# Reading a minibinder interface on RuvB

An asparagine on a helix of the Holliday junction helicase RuvB, our target, is hydrogen-bonded through both its backbone and its side chain to the starting design, an 87-residue helical minibinder. Every structure and outcome here is a prediction, with no measured affinity behind it.

Target sequence: MEQIDALGLDELDRAFLRTLVNVYDGGPAGIEAIAATLGEERDTLEDVVEPYLLQIGFVRRTKRGREVTKQACEHLGLKYPKKMDPALREHKSDAEQPELFEQDNQ

Starting binder: SAYNRRVVEALIKKMKEIEKAEKKIKDKKVKKEYKKARKEFKKEMREYVLLLISGEDTEEAKKRLQKVGRKINKLARKAKRLEKEAQ

Predicted complex (target, then binder):
């Protein structure tokens, strides 16, 4: 039942990556936030899921948390978020985040 | 993506509120029923989130999650009423 892909990723590995892409717009996201999103233990993600994803270059750690890479998005058939583009990322501001005060959620 | 983040953050907050409220329930029978509903909520939340992050249709999972949420709210009101009567 559980599908393991050509790189050995199972459903939880792929859910980790999709969370970064589709909830956190590629990141950065803290490990606690990802764990809470998926209903998983932090230790499971840090000890079981994340080491391989770091090794194969699908996830990277930054000062602000975990980010997905272009290779991971390509593997999953996901669009790499524009804010993660290296050419634009060096000077990317947080101006795109005022959506946290969206009209109907308050 | 901003929509997904707002939804996920709201669900995480609700789950924390449910867990906190469970610890305050004194009536053994209501606490047991509440714990069962909390486990069901966590299961339905996980299923909903997995569909959400995959871009799939969430309507049925959302309805199931909302139904469990209503059950939890009803049990919380019952617990508060019983504890007030016991004072």
């Amino acid at each position: 039942m559980e599908q393991i892909d050509a790189l050995g990723l199972d459903e939880l590995d792929r859910a980790f990556l999709r969370t970064l892409v589709n909830v956190y717009d590629g990141g950065p996201a803290g490990i606690e936030a990802i764990a809470a999103t998926l209903g998983e233990e932090r230790d499971t993600l840090e000890d079981v899921v994340e080491p391989y994803l770091l090794q194969i270059g699908f996830v990277r750690r930054t000062k602000r948390g975990r980010e997905v890479t272009k290779q991971a998005c390509e593997h999953l058939g996901l669009k790499y978020p524009k804010k993660m583009d290296p050419a634009l990322r060096e000077h990317k501001s947080d101006a795109e985040q005022p959506e946290l005060f969206e009209q109907d959620n308050q | 993506s901003a929509y997904n983040r707002r939804v996920v953050e709201a669900l995480i907050k609700k789950m924390k509120e449910i867990e906190k409220a469970e610890k305050k329930i004194k009536d053994k029978k209501v606490k047991k029923e509440y714990k069962k509903a909390r486990k069901e909520f966590k299961k339905e939340m996980r299923e909903y989130v997995l569909l959400l992050i995959s871009g799939e249709d969430t309507e049925e999972a959302k309805k199931r999650l909302q139904k469990v949420g209503r059950k939890i709210n009803k049990l919380a009101r019952k617990a508060k009423r019983l504890e007030k009567e016991a004072q």

That asparagine is the target's Asn22, and its partners are binder Asn4 and the backbone of binder Ile53. Each trial makes substitutions in the binder and is compared with the best design so far.

## The binder's first helix and position 53

Problem 1. I'm tempted to drop the variant with arginine 6 to asparagine, valine 8 to histidine and isoleucine 12 to tyrosine. Would we miss a better binder?

Solution. No, drop it; predicted binding falls sharply, and no reliable pose emerges. Arg6 has no lasting contact, but Val8 rests on target Val23 and Thr37, and Ile12 on target Ala36. Larger, more polar rings may crowd this shallow surface, though none of the substitutions is tested alone.

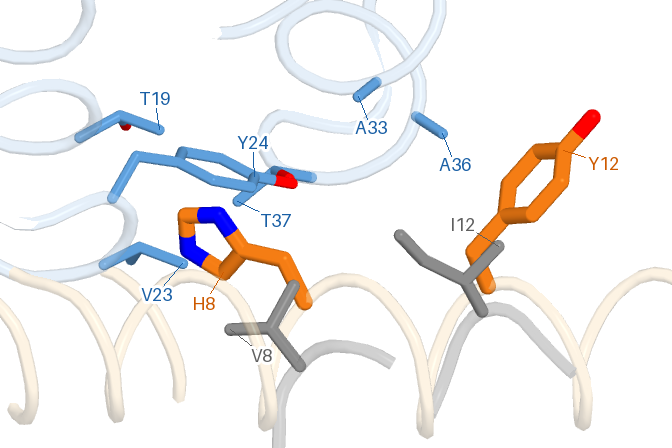
Isoleucine 12 to tyrosine and valine 8 to histidine, laid onto the earlier pose near target Val23, Ala36 and Thr37, with old side chains gray, new ones orange and target residues blue. Throughout, dashed lines are the polar contacts of just the one model drawn; a bond that most other predictions lack is treated as absent in the text.

Problem 2. Arginine 6 to lysine with arginine 64 to glutamine: keep or toss?

Solution. Either; predicted binding is about the same. Neither position holds the target steadily before or after, and we stay with the starting design.

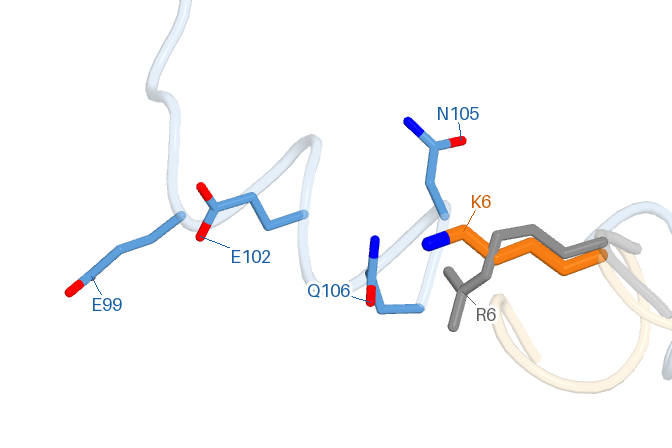
Arginine 6 to lysine, with target Glu99 and Glu102.

Problem 3. Assume alanine 2 to phenylalanine and isoleucine 53 to leucine. Is binding predicted to drop?

Solution. Yes, steeply, and the placement becomes uncertain. Ala2 has no regular partner, whereas Ile53 lies against target Ala15 and Arg18. Leucine branches farther from the backbone and may fit there less well.

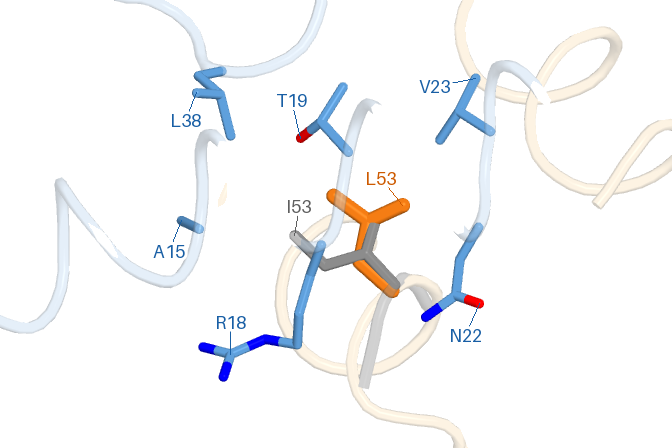
Isoleucine 53 to leucine, laid onto the earlier pose near target Ala15, Arg18 and Asn22.

Problem 4. Can you tell me whether arginine 6 to methionine with isoleucine 53 to valine gains or loses affinity?

Solution. It loses predicted affinity, with no dependable pose. Valine keeps isoleucine's branching but is a carbon shorter, while methionine removes a charge outside the steady contacts. We cannot separate their effects.

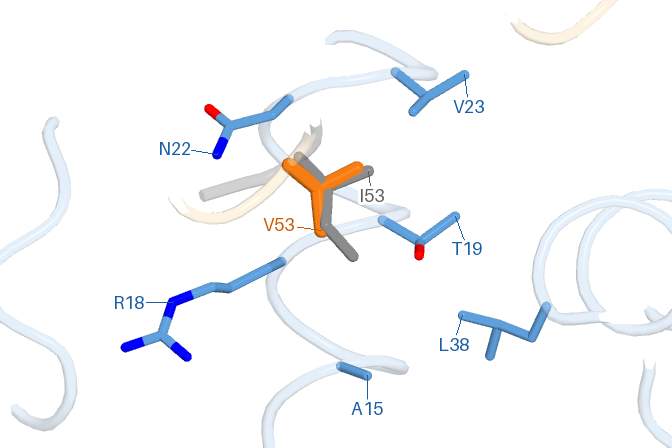
Isoleucine 53 to valine, with target Ala15, Arg18 and Asn22.

Problem 5. Suppose I discard serine 1 to glutamine with isoleucine 53 to leucine. Do I lose a better binder?

Solution. No; it is predicted to bind far worse and finds no clear placement. Ser1 only grazes the target around Asn22. Leucine 53 now figures in two large losses with different companions, which makes it the likelier cause.

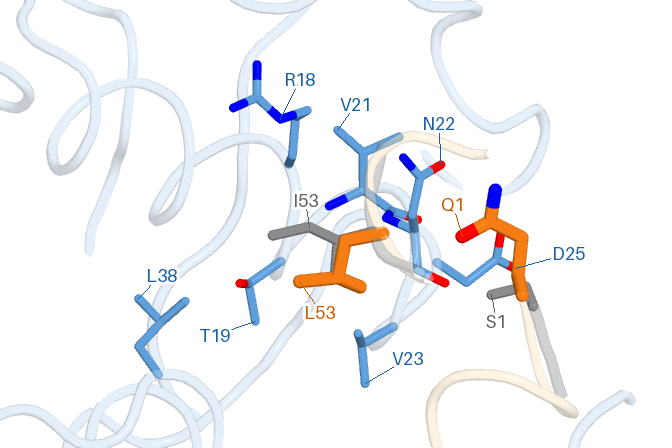
Isoleucine 53 to leucine and serine 1 to glutamine, laid onto the earlier pose near target Arg18, Asn22 and Asp25.

Problem 6. Alanine 2 to leucine, lysine 42 to glutamine and isoleucine 53 to threonine: keep or toss?

Solution. Toss; modelled binding is much worse, and the pose is unresolved. Ala2 sits outside the contacts and Lys42 just brushes target Gly39. Suspicion falls on threonine, which puts a hydroxyl where Ile53 offers hydrocarbon to the target.

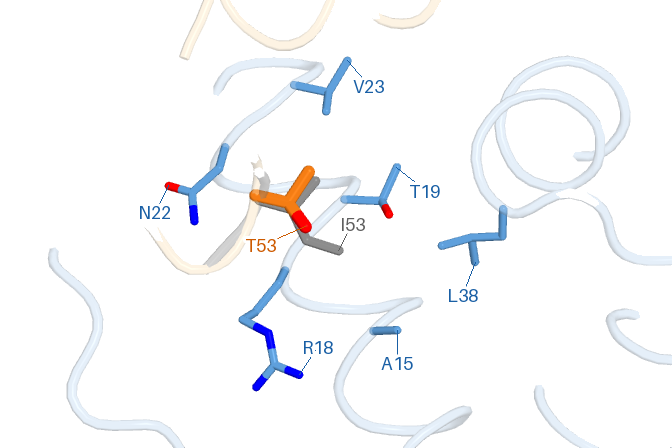
Isoleucine 53 to threonine, laid onto the earlier pose near target Ala15 and Arg18.

## Along the second helix

Problem 7. Assume serine 54 to phenylalanine. Is binding predicted to drop?

Solution. No, it is predicted to rise, and this becomes the best design so far. Serine hardly reaches target Arg18, but the ring lies across target Arg14, Ala15 and Arg18. Alanine's small side chain leaves room, and the arginines' long hydrocarbon stems probably give the ring a surface to cover. This substitution stands alone, so it earns the credit.

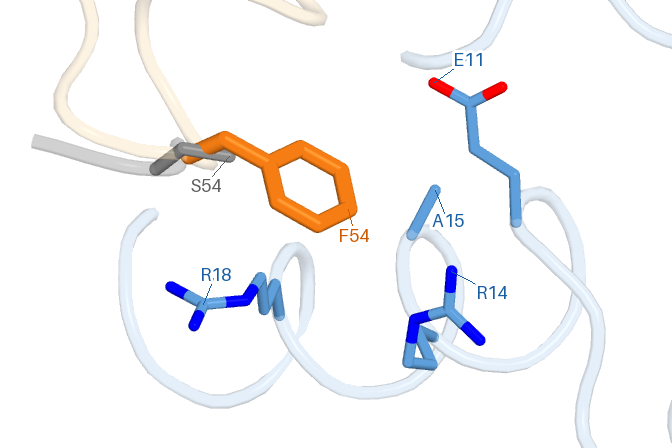
Serine 54 to phenylalanine, with target Arg14, Ala15 and Arg18.

Problem 8. Would you say arginine 46 to tyrosine gains or loses affinity?

Solution. It loses, by prediction. Arginine hydrogen-bonds to the backbone of target Gly39. Tyrosine bonds instead to the backbone of target Ala36 and leans on Leu38 and Gly39, and the binder shifts. The rigid ring may win its new contacts at the expense of the overall fit.

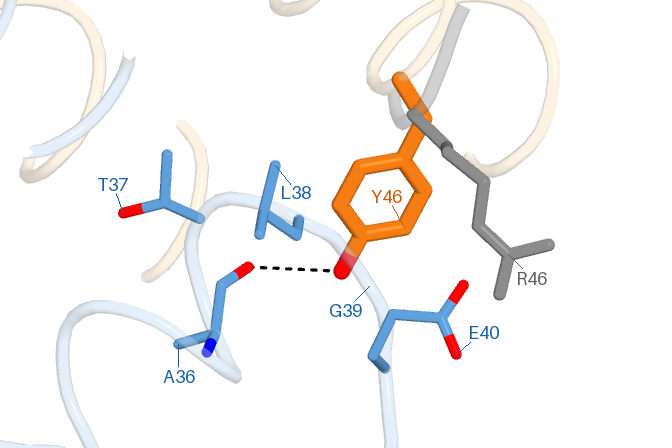
Arginine 46 to tyrosine, with target Ala36, Leu38 and Gly39.

Problem 9. I'm inclined to set aside arginine 46 to leucine with phenylalanine 54 to glycine. Would a better binder slip past?

Solution. No; computed binding declines greatly, leaving no trustworthy pose. Leucine's side chain cannot hydrogen-bond to target Gly39, while glycine gives up the ring on target Arg14, Ala15 and Arg18 and tends to loosen helices. Both could contribute.

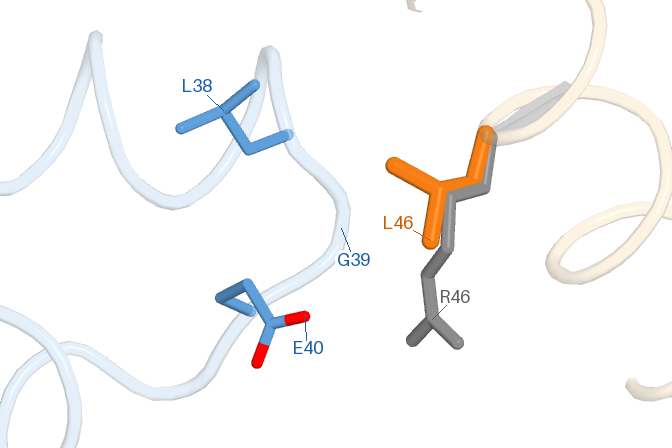
Arginine 46 to leucine, laid onto the earlier pose near target Leu38, Gly39 and Glu40.

Problem 10. Methionine 45 to arginine with isoleucine 53 to valine: keep or toss?

Solution. Keep; predicted binding improves, and both go forward. Methionine only skims target Ala36, whereas arginine hydrogen-bonds to its backbone. Val53 loses target Ala15 and the backbone bond to Arg18, but still rests on Arg18 and bonds to Asn22. Elsewhere, binder Asn4 takes over from Arg5 against target Val23, and binder Arg6 reaches target Gln97 and Pro98.

Valine 53 also appears in the loss in trial 4, so its effect may depend on its company. Arg45 is a plausible but unproven source of the gain.

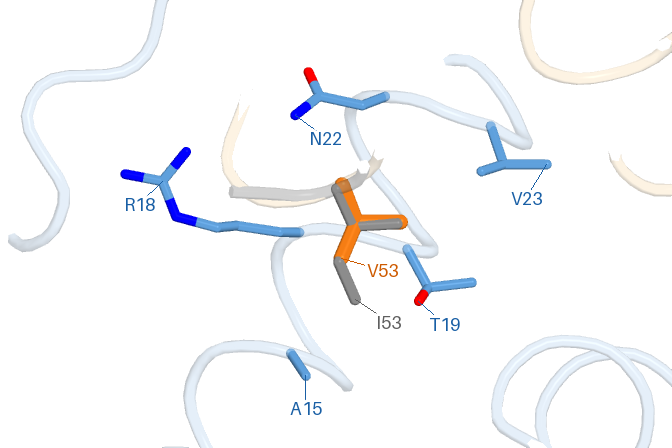
Isoleucine 53 to valine, with the old binder laid onto the new pose near target Arg18 and Asn22.

## The first helix and its neighbours

Problem 11. Assume arginine 5 to tyrosine, valine 7 to isoleucine and alanine 10 to valine. Is binding predicted to drop?

Solution. No, it is predicted to rise, and all three are retained. Position 5 stays on target Tyr24, and position 7 on target Pro98. Ala10 scarcely meets Leu100 and Phe101 in the target's tail, but valine settles against both. Slightly more hydrocarbon plausibly suits that oily patch, although the gain belongs to the group.

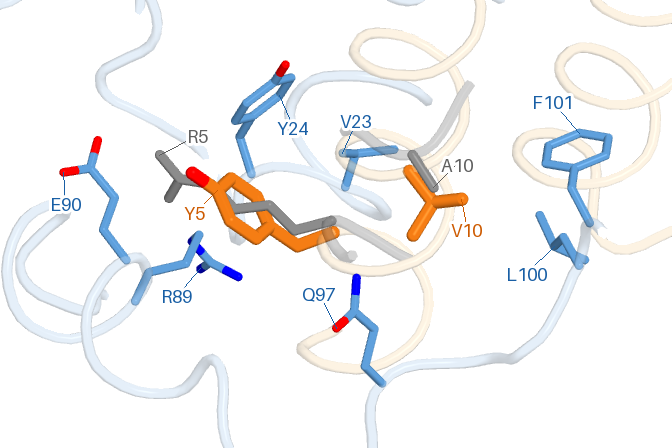
Arginine 5 to tyrosine and alanine 10 to valine, with target Tyr24, Leu100 and Phe101.

Problem 12. Please tell me: does lysine 42 to histidine with lysine 80 to serine gain or lose affinity?

Solution. It gains predicted affinity and becomes the best design so far. Lys42 has no steady partner by now, but histidine lies against target Gly39 and hydrogen-bonds to its backbone, which glycine leaves exposed. Binder Arg46 also closes on Gly39, Val49 meets target Leu38, and Val53 regains its backbone bond to target Arg18. Position 80 has no stable contact either way, so histidine is the likelier contributor.

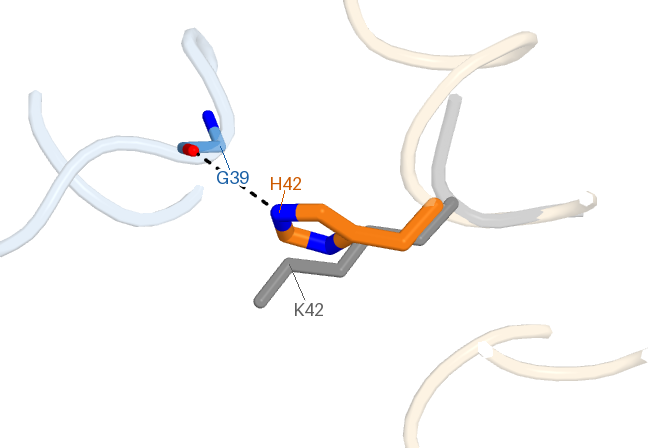
Lysine 42 to histidine, with target Gly39.

Problem 13. I'm tempted to drop isoleucine 7 to methionine, lysine 14 to arginine and phenylalanine 54 to glycine. Would we miss a better binder?

Solution. No; predicted binding is far weaker, without a convincing pose. The substitutions alter side chains resting on target Pro98 and Phe101, and remove a ring that now spans target Met1, Glu11, Arg14, Ala15 and Arg18. Given trial 7, losing that ring probably matters.

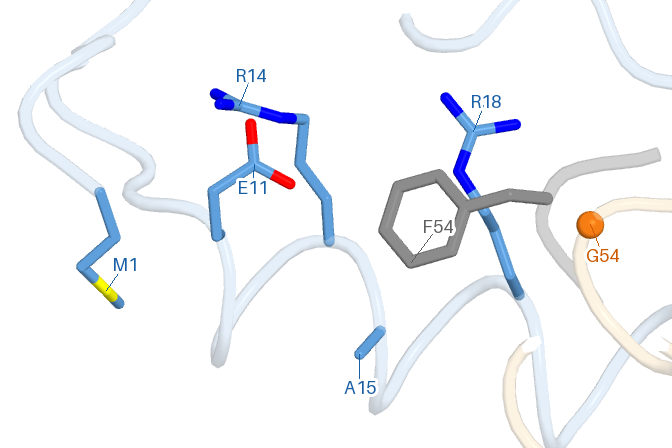
Phenylalanine 54 to glycine, with target Glu11, Arg14, Ala15 and Arg18.

Problem 14. Isoleucine 7 to leucine, leucine 65 to phenylalanine and asparagine 73 to threonine: keep or toss?

Solution. Toss; modelled binding worsens greatly, and the placement is in doubt. The original residues touch target Pro98, Phe101 and Asp104, respectively. Reshaping them together may spoil the fit to the tail, but the contacts single out no culprit.

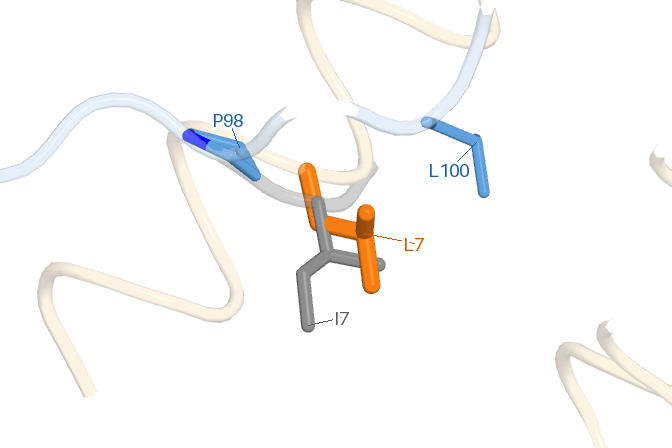
Isoleucine 7 to leucine, with target Pro98 and Leu100.

Problem 15. Assume arginine 6 to tyrosine and glutamine 66 to valine. Is binding predicted to drop?

Solution. Yes, it is predicted to drop. Arg6 lies on target Pro98, and Gln66 hydrogen-bonds to the backbone of target Leu100, a bond valine's side chain cannot make. Neither replacement keeps a steady contact. Binder Val10 also loses Leu100 and Val49 loses target Leu38, suggesting a wider loosening.

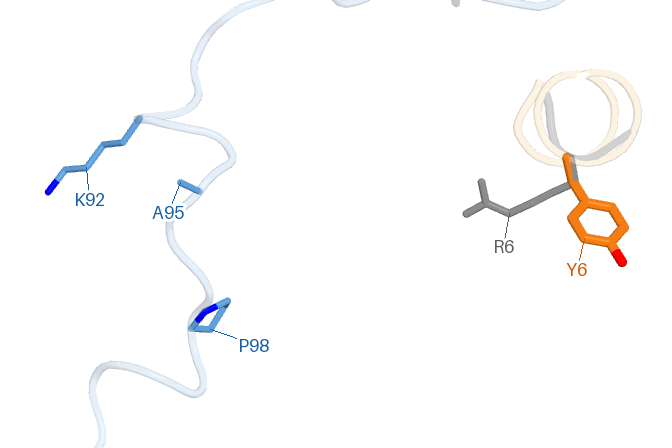
Arginine 6 to tyrosine, with target Ala95 and Pro98.

Problem 16. Can you tell me whether isoleucine 7 to threonine with valine 8 to leucine gains or loses affinity?

Solution. It loses heavily in the prediction, and no firm pose remains. Threonine offers less hydrocarbon to target Pro98, and leucine may be too long for Val8's place on target Val23 and Thr37. Either could be responsible.

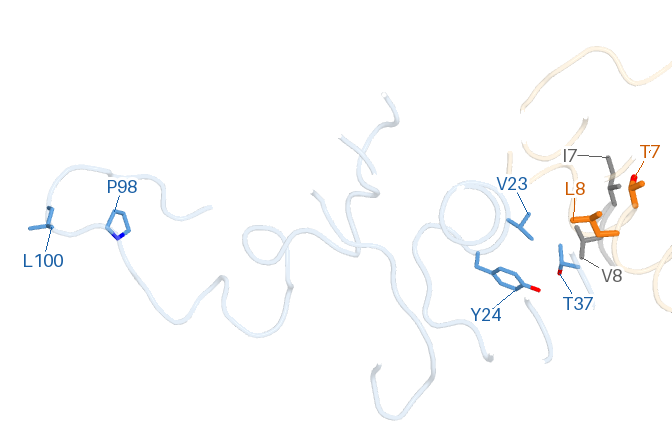
Valine 8 to leucine and isoleucine 7 to threonine, laid onto the earlier pose near target Val23, Thr37 and Pro98.

## The whole interface

The overall best is the design from trial 12, which combines the substitutions of trials 7, 10, 11 and 12. It is predicted to bind far better than the start, with a confidently modelled interface.

Final binder: SAYNYRIVEVLIKKMKEIEKAEKKIKDKKVKKEYKKARKEFHKERREYVLLLVFGEDTEEAKKRLQKVGRKINKLARKASRLEKEAQ

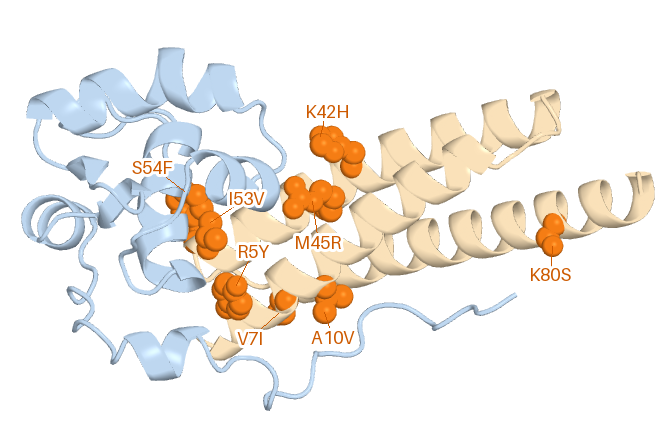
The final complex, with the target pale blue, the binder pale orange and side chains that differ from the start as orange spheres.

What does this target want? Most clearly, the predictions favor an aromatic ring at binder position 54, over target Arg14, Ala15 and Arg18. Beside it, they favor valine or isoleucine at 53, whose backbone joins binder Asn4 in holding target Asn22.

Along the target's backbone from Ala36 to Gly39, they favor hydrogen-bond donors: binder His42, Arg45 and Arg46, the last also pairing with target Glu40. Compact hydrocarbon at binder Val8, Ile12 and Val49 covers the neighbouring surface, and Tyr5 meets target Tyr24. Against the target's tail from Pro98 to Phe101, they favor nonpolar Ile7, Val10 and Leu65, supported by Arg6 and the hydrogen bond from Gln66.

The predictions argue against tyrosine at 46. Less firmly, since these come only in combinations, they disfavor leucine at 46, glycine at 54, leucine or threonine at 53, larger residues at 8 and 12, and methionine, leucine or threonine at 7.